# Fitting a minibinder to a charged, aromatic site on a DUF4365 protein

This site on an Actinomycetes DUF4365 domain-containing protein poses a mixed chemical problem. Arginines, a lysine and glutamates lie among tryptophan, tyrosine and methionine side chains, so a binder has to cover nonpolar surface without leaving buried charges unpaired.

Target sequence: MTKSAGEHWVCSVLASAGWGAALTRDGLERTDILAVRADGTRRMIEVQVKAASPMPRPNWRCGTKTQLPSLSDREWFVFVALDPTPGQAPTSYVVPRDHVWAAAWMEHQAWLTEPGVPPGKRNTGFDQARVYAPTWEGYRDAWDLLEQPTSQCPVRLPQAWRAWVDDPRVGLPPGHPWGDGLPDWQAVEGP

Starting binder, 63 residues: MLSLSELRDIASAVSEKPEEVAKKLGVENDEDEIFNALLEAALSNPDITEKEADEVVREMASK

Co-folded model of the target and the binder:
Amino acid sequence: MTKSAGEHWVCSVLASAGWGAALTRDGLERTDILAVRADGTRRMIEVQVKAASPMPRPNWRCGTKTQLPSLSDREWFVFVALDPTPGQAPTSYVVPRDHVWAAAWMEHQAWLTEPGVPPGKRNTGFDQARVYAPTWEGYRDAWDLLEQPTSQCPVRLPQAWRAWVDDPRVGLPPGHPWGDGLPDWQAVEGP
Amino acid sequence: MLSLSELRDIASAVSEKPEEVAKKLGVENDEDEIFNALLEAALSNPDITEKEADEVVREMASK
Repeated sequence: MTKSAGEHWVCSVLASAGWGAALTRDGLERTDILAVRADGTRRMIEVQVKAASPMPRPNWRCGTKTQLPSLSDREWFVFVALDPTPGQAPTSYVVPRDHVWAAAWMEHQAWLTEPGVPPGKRNTGFDQARVYAPTWEGYRDAWDLLEQPTSQCPVRLPQAWRAWVDDPRVGLPPGHPWGDGLPDWQAVEGP
Repeated sequence: MLSLSELRDIASAVSEKPEEVAKKLGVENDEDEIFNALLEAALSNPDITEKEADEVVREMASK
């Protein structure tokens, strides 16, 4: 039910934003929604939805299947935090797939290697990585990002994480495209 | 109210006894429901810091 609520919410927003959106049938991995721009370009995007039930600290498991590289410049996630009150609009975060890959990996790697933690004390695997809503704040309602290919999007992860990219303790996930050129880091802090 | 020690014991049992842990926490036997219940329990205890709460919930998948 949580997944269905998130998917229908995202379809509704996409429709209002000028996309023809359709839910995929069972068996299509990585993609819950296919959408086509309702203009002369007929541009297409692929969206995976991850919805979280209402709770004080919304979070999403972003394990190894979520940390897979993109196959194109058209792959997006929308993270949805459902409101506890029925009828209230959920919070949405629009994130390029390769940004999700980096964020999930970096948040977990930073936790594993936190200074002062004894060697071996933290050994939780990357399949158990979780991302909390504050990490996505710069992507809140960022439906405007969809007007460009994912490879052209600025990074809107927290500003403090920019230093992690160059920190030997954290770095980037192995093989990540940002290793060949880091996009502009344009963190957006909430109000 | 569960202590930090009790929460650590519950979290460490999730991989082997997920049904018992779910029942103890009063949630469905689902990884996300268990995770969120542990997190809420830890955050509701004033003697547990947010850093300690984060560490406990991340331990549930540890080996």

Structures and outcomes alike are computed rather than measured, with each change in binding reflecting a model's assessment of the variant's interface. Every substitution is in the binder, and each variant is built on and compared with the incumbent, the best design so far.

## The contact faces of helices 3 and 4

The first variant changes Phe35 to Leu in helix 3, where the ring rests against target Asn59, Arg130 and Tyr132. Predicted binding is greatly reduced, and the binder cannot be placed reliably. Leucine probably lacks the broad, flat face that these neighbors accommodate.

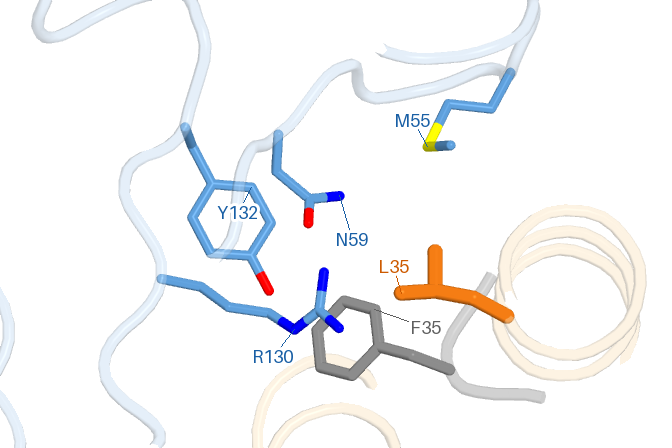
Phe35 to Leu, with the old side chain gray, the new one orange, and target Met55, Asn59, Arg130 and Tyr132 blue. The close-ups each come from a single predicted structure, whose polar contacts are dashed; the text follows the consensus of the predictions, so the two can differ.

Next come Glu31 to Leu in helix 3, with Asp54 to Glu and Arg58 to Lys in helix 4. Glu31 forms a salt bridge with target Arg61 and a hydrogen bond with target Gln128, while Asp54 grazes target Trp111 and Tyr132. Arg58 lies against that tryptophan and makes a backbone hydrogen bond to target Thr124. The combination is computed to be very unfavorable, leaving no dependable pose. Removing the salt bridge may contribute, but the effects cannot be separated.

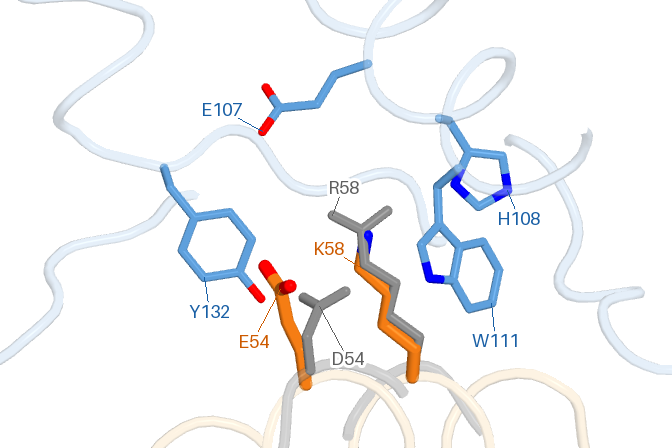
Arg58 to Lys and Asp54 to Glu, with target Glu107, His108, Trp111 and Tyr132.

Another variant combines Glu31 to Thr, Leu39 to Phe and Arg58 to Lys. Besides the two positions just described, this alters a helix 3 leucine touching target Met55. It is predicted to bind far worse, and its placement is uncertain. Lost charge and added bulk are both plausible causes.

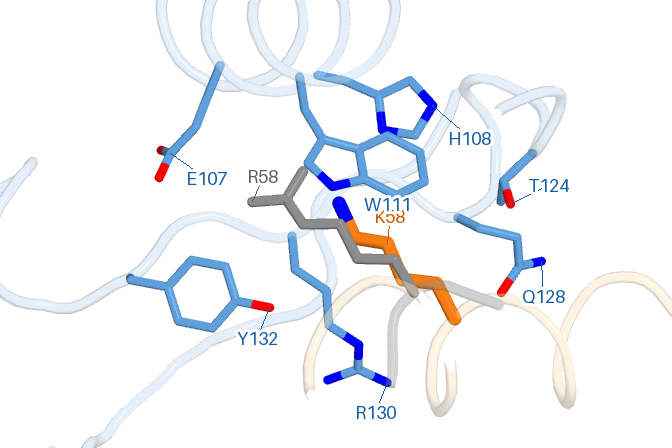
Arg58 to Lys among target residues including Trp111, Thr124, Arg130 and Tyr132.

Asp54 to Trp puts a large ring where the acid lightly touches target Trp111 and Tyr132. Predicted binding falls sharply, and no convincing complex emerges. Despite the aromatic neighbors, there may be too little room for an indole.

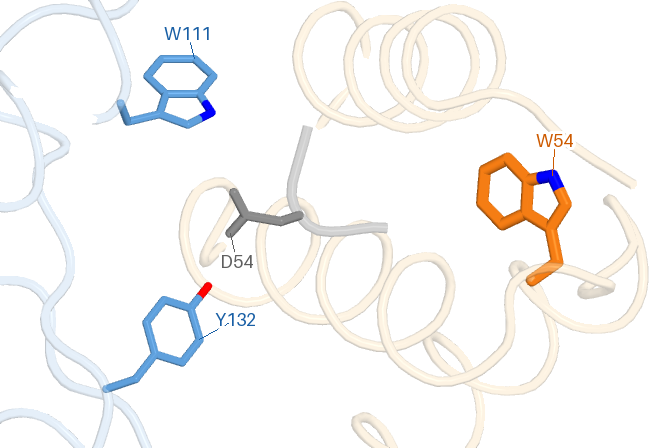
Asp54 to Trp, laid onto the earlier design's pose, beside target Trp111 and Tyr132.

Arg58 to Lys now appears alone, keeping a positive charge beside target Trp111 and Thr124. Predicted binding is essentially unchanged, so the incumbent keeps arginine. Lysine preserves the packing and the backbone hydrogen bond, and binder Asp54 gains a salt bridge with target Arg57. The two triple variants therefore probably suffer from their other substitutions. Both replace Glu31, though neither isolates it.

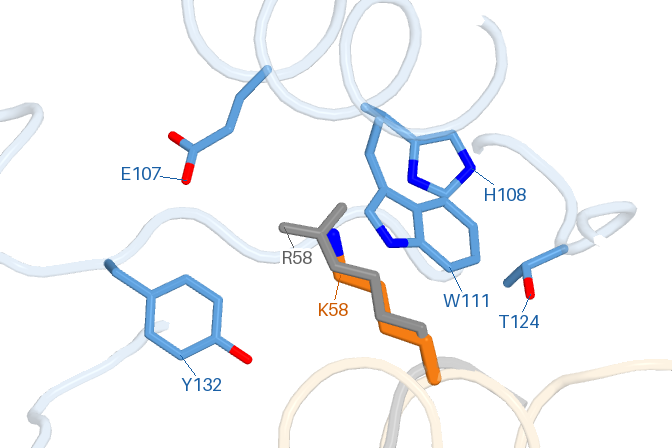
Arg58 to Lys, with target Glu107, His108, Trp111, Thr124 and Tyr132.

Asp32 to Ser replaces the helix 3 acid paired with target Arg130. This variant is predicted to bind much worse and has no well-defined pose. A short, neutral hydroxyl is presumably a poor substitute for a carboxylate facing arginine.

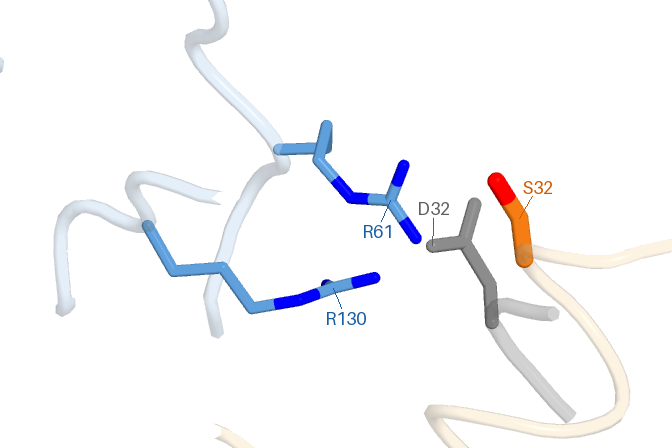
Asp32 to Ser, near target Arg61 and Arg130.

Phe35 to Leu returns alongside Asn36 to Trp and Glu55 to Tyr. Asn36 touches target Met55 and hydrogen bonds to target Asn59, while Glu55, in helix 4, pairs with target Lys121 and Arg122. The set is computed to be strongly unfavorable, with no trustworthy placement. Losing the Phe35 ring could suffice, so this says little about the other two.

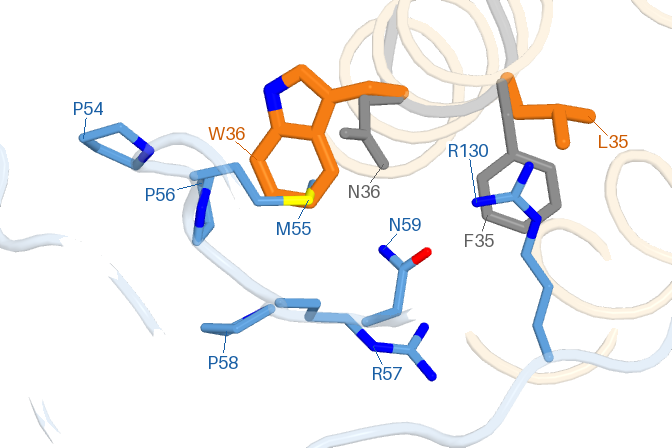
Asn36 to Trp and Phe35 to Leu, laid onto the earlier design's pose, with target residues including Met55, Asn59 and Arg130.

## Helix 4 and the tail, around target Trp111

Glu59 to Gly removes a helix 4 side chain that only brushes target Thr124. Predicted binding is improved, and this variant becomes the incumbent. Glycine makes marginal contact with target Trp111 and Thr124, which does not explain the gain. It usually destabilizes helices, but here it might let the helix end settle more comfortably.

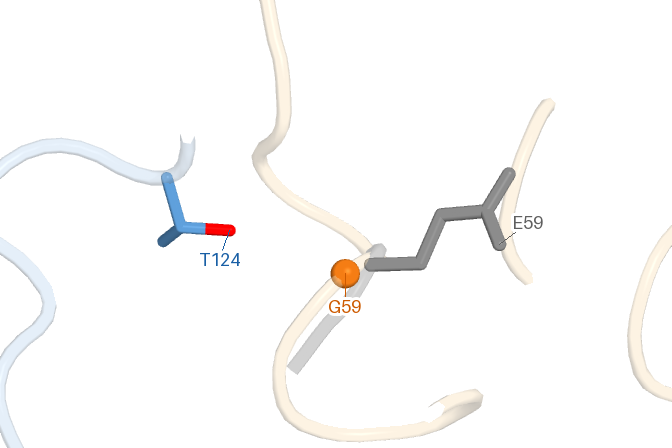
Glu59 to Gly, beside target Thr124.

Asp54 to Thr alters a residue that, in this incumbent, hydrogen bonds to target Trp111. Predicted binding is greatly reduced, and the pose becomes unreliable. Since tryptophan also fares poorly here, the position likely depends on aspartate's particular shape and charge.

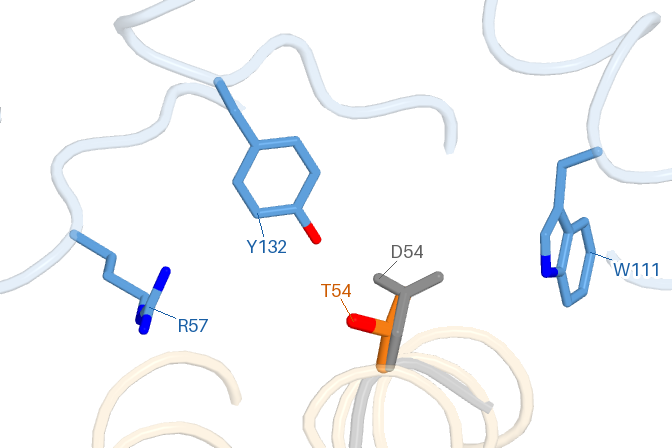
Asp54 to Thr, with target Arg57, Trp111 and Tyr132.

Val14 to Ala, Glu55 to Asp and Lys63 to Gln arrive together. Val14, in helix 1, has no persistent target contact, Glu55 now pairs only with target Arg122, and Lys63 in the tail skims target Asn123. The variant is predicted to bind better, and all three substitutions carry forward.

Asp55 keeps the salt bridge and adds a hydrogen bond to target Trp111, although it sits near the like charge of target Glu114. Gln63 rests against target Asn123 and makes a backbone hydrogen bond to it, while Ala14 stays off the interface. Binder Asp54 gains packing and a hydrogen bond with target Tyr132, and binder Lys51 approaches the similarly charged target Arg122. The added bonds plausibly outweigh the repulsions, but this variant cannot assign individual credit.

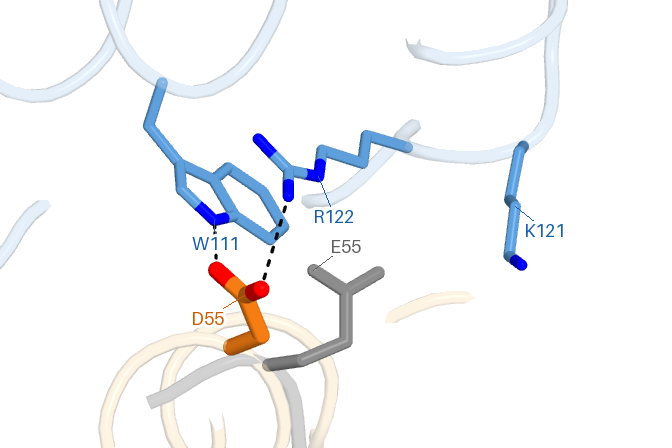
Glu55 to Asp, with target Trp111, Lys121 and Arg122.

## Helix 3 near target Met55, and the outlying helix 1

Asn36 to Phe replaces the amide that touches target Met55 and bonds to target Asn59. The substitution is computed to be highly unfavorable. The ring contacts target Ala52, Ser53, Met55 and Asn59, and binder Glu33 gains a hydrogen bond to that serine. However, the amide's hydrogen bond disappears, and binder Leu39 and Asp54 lose hold of target Tyr132. Extra local packing seems to come at the expense of the wider fit.

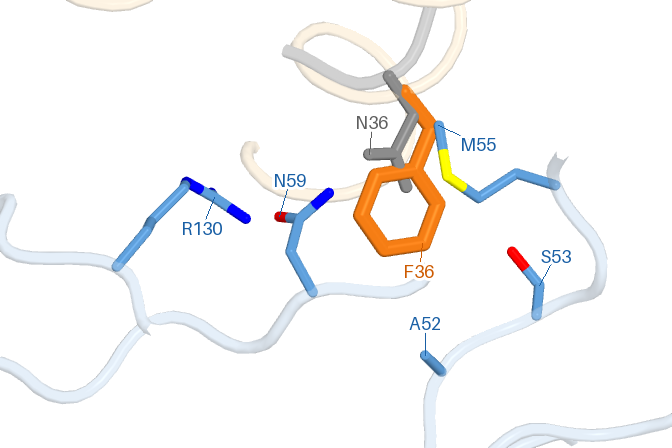
Asn36 to Phe, with target Ala52, Ser53, Met55, Asn59 and Arg130.

Ser12 to Lys changes a helix 1 residue with no lasting target contact. Predicted binding is improved, making this the new incumbent. Lys12 also stays off the target. Elsewhere, binder Ser62 gains hydrogen bonds to target Asn123, including its backbone, and binder Ala61 loses its packing against target Gln128. The effect is presumably indirect, and the contacts do not reveal its cause.

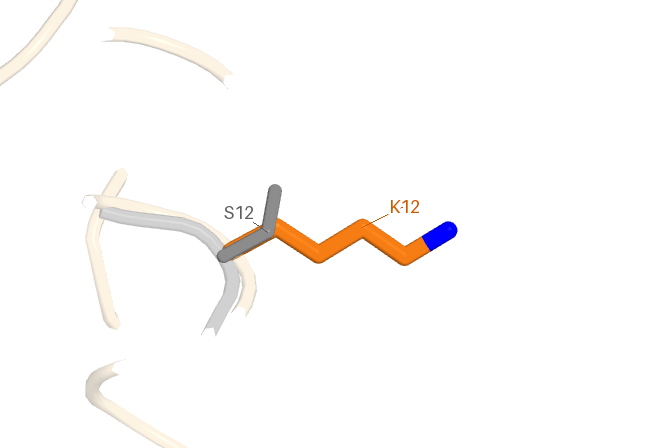
Ser12 to Lys, with no target residue near enough to draw.

## Helix 4 beside target Arg122 and Tyr132

Asp55 to Glu lengthens the acid that bonds to target Trp111 and Arg122 near target Glu114. Predicted binding drops steeply. The salt bridge survives, but the tryptophan hydrogen bond goes. Binder Leu39 also loses target Tyr132, and binder Glu50 loses a salt bridge with target Arg57, although binder Lys51 is no longer close to target Arg122. One extra methylene apparently keeps the carboxylate from serving both partners, supporting a role for Asp55 in the earlier gain.

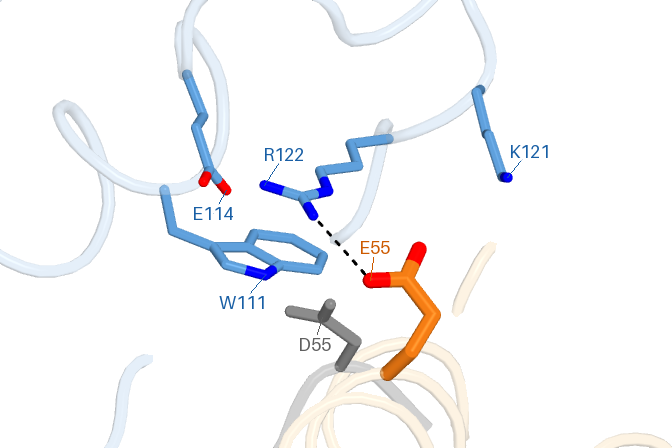
Asp55 to Glu, with target Trp111, Glu114, Lys121 and Arg122.

The same Asp55 to Glu is then joined by Glu16 to Asp in helix 1 and Thr49 to Ser in a loop, two positions without stable target contacts. This variant is predicted to bind far worse. Neither added substitution engages the target, and Glu55 retains only its salt bridge. Binder Leu39 and Asp54 lose target Tyr132, while binder Ala61 regains target Gln128. The longer acid is the likeliest cause, given its effect alone.

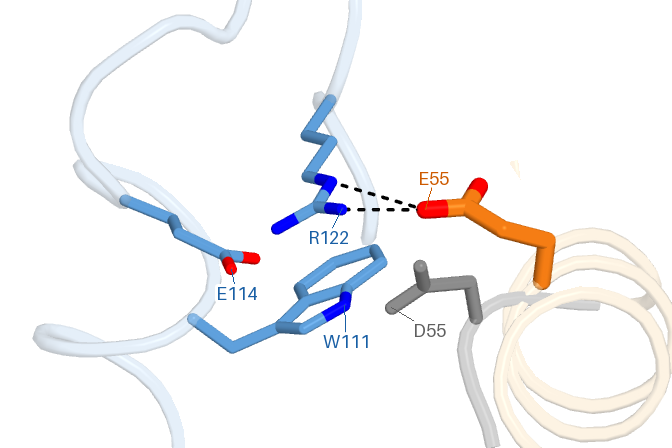
Asp55 to Glu, beside target Trp111, Glu114 and Arg122.

Val57 to Trp enlarges a helix 4 residue in glancing contact with target Tyr132. The change is computed to be very unfavorable, and no credible pose results. The indole may crowd the interface or disturb the binder's own packing.

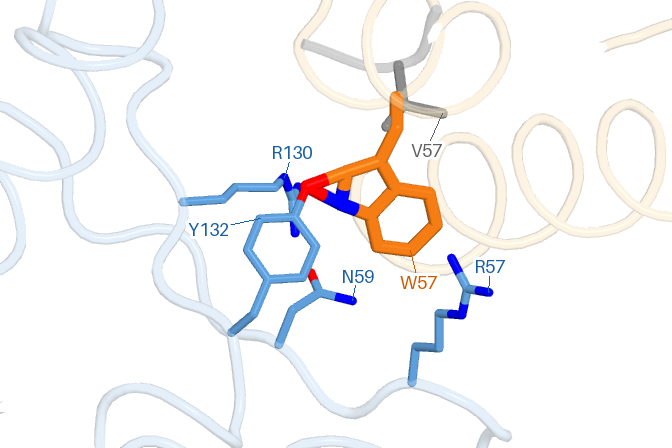
Val57 to Trp, with target Arg57, Asn59, Arg130 and Tyr132.

Asp55 to Trp, Ala61 to Thr and Gln63 to Leu change helix 4 and the tail together. Asp55 links target Trp111 and Arg122, Ala61 brushes target Thr124 and Gln128, and Gln63 makes a backbone hydrogen bond to target Asn123. Predicted binding is greatly reduced. Trp55 lies against target Trp111, Lys121 and Arg122, while Thr61 and Leu63 make only faint contacts. Binder Glu31 gains packing with target Arg61, but binder Arg58 and Ser62 lose hydrogen bonds to the target backbone. Packing probably fails to repay the lost polar bonds, though no substitution is isolated.

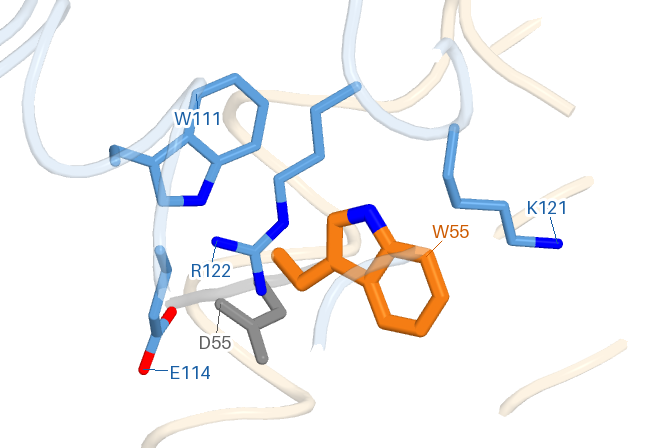
Asp55 to Trp, with target Trp111, Glu114, Lys121 and Arg122.

## The whole interface

The best design carries Ser12 to Lys, Val14 to Ala, Glu55 to Asp, Glu59 to Gly and Lys63 to Gln. It is predicted to bind far better than the start, with a confidently modelled interface.

Final sequence: MLSLSELRDIAKAASEKPEEVAKKLGVENDEDEIFNALLEAALSNPDITEKEADDVVRGMASQ

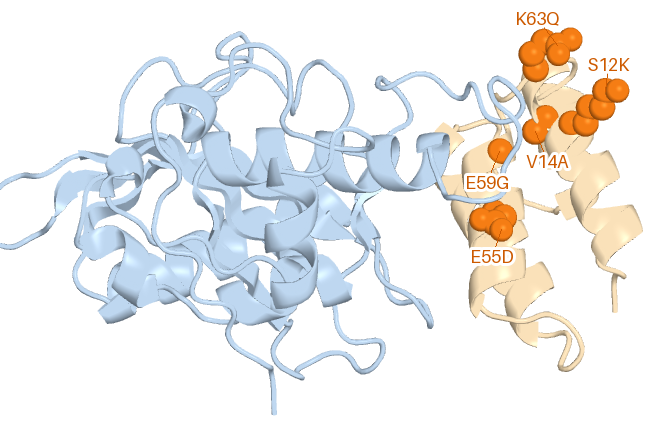
The final complex, with the target pale blue, the binder pale orange, and side chains that differ from the start as orange spheres.

On binder helix 3, the predictions favor an acid at position 32 facing target Arg130, an aromatic ring at 35, and a small amide at 36 bonding to target Asn59. Binder Glu31 pairs with target Arg61, and binder Leu39 covers target Met55 and Tyr132, though neither is tested alone.

On helix 4, they favor short acids: Asp54 for target Tyr132, and Asp55 for target Trp111 and Arg122. Binder position 58 accepts either arginine or lysine in the starting design, glycine is preferred to glutamate at 59, and the modelled polar tail hydrogen bonds to target Asn123.

The predictions argue against neutralizing binder Asp32 or Asp54, trading Phe35 for leucine, lengthening Asp55, or placing bulky aromatics at binder positions 36, 54 and 57.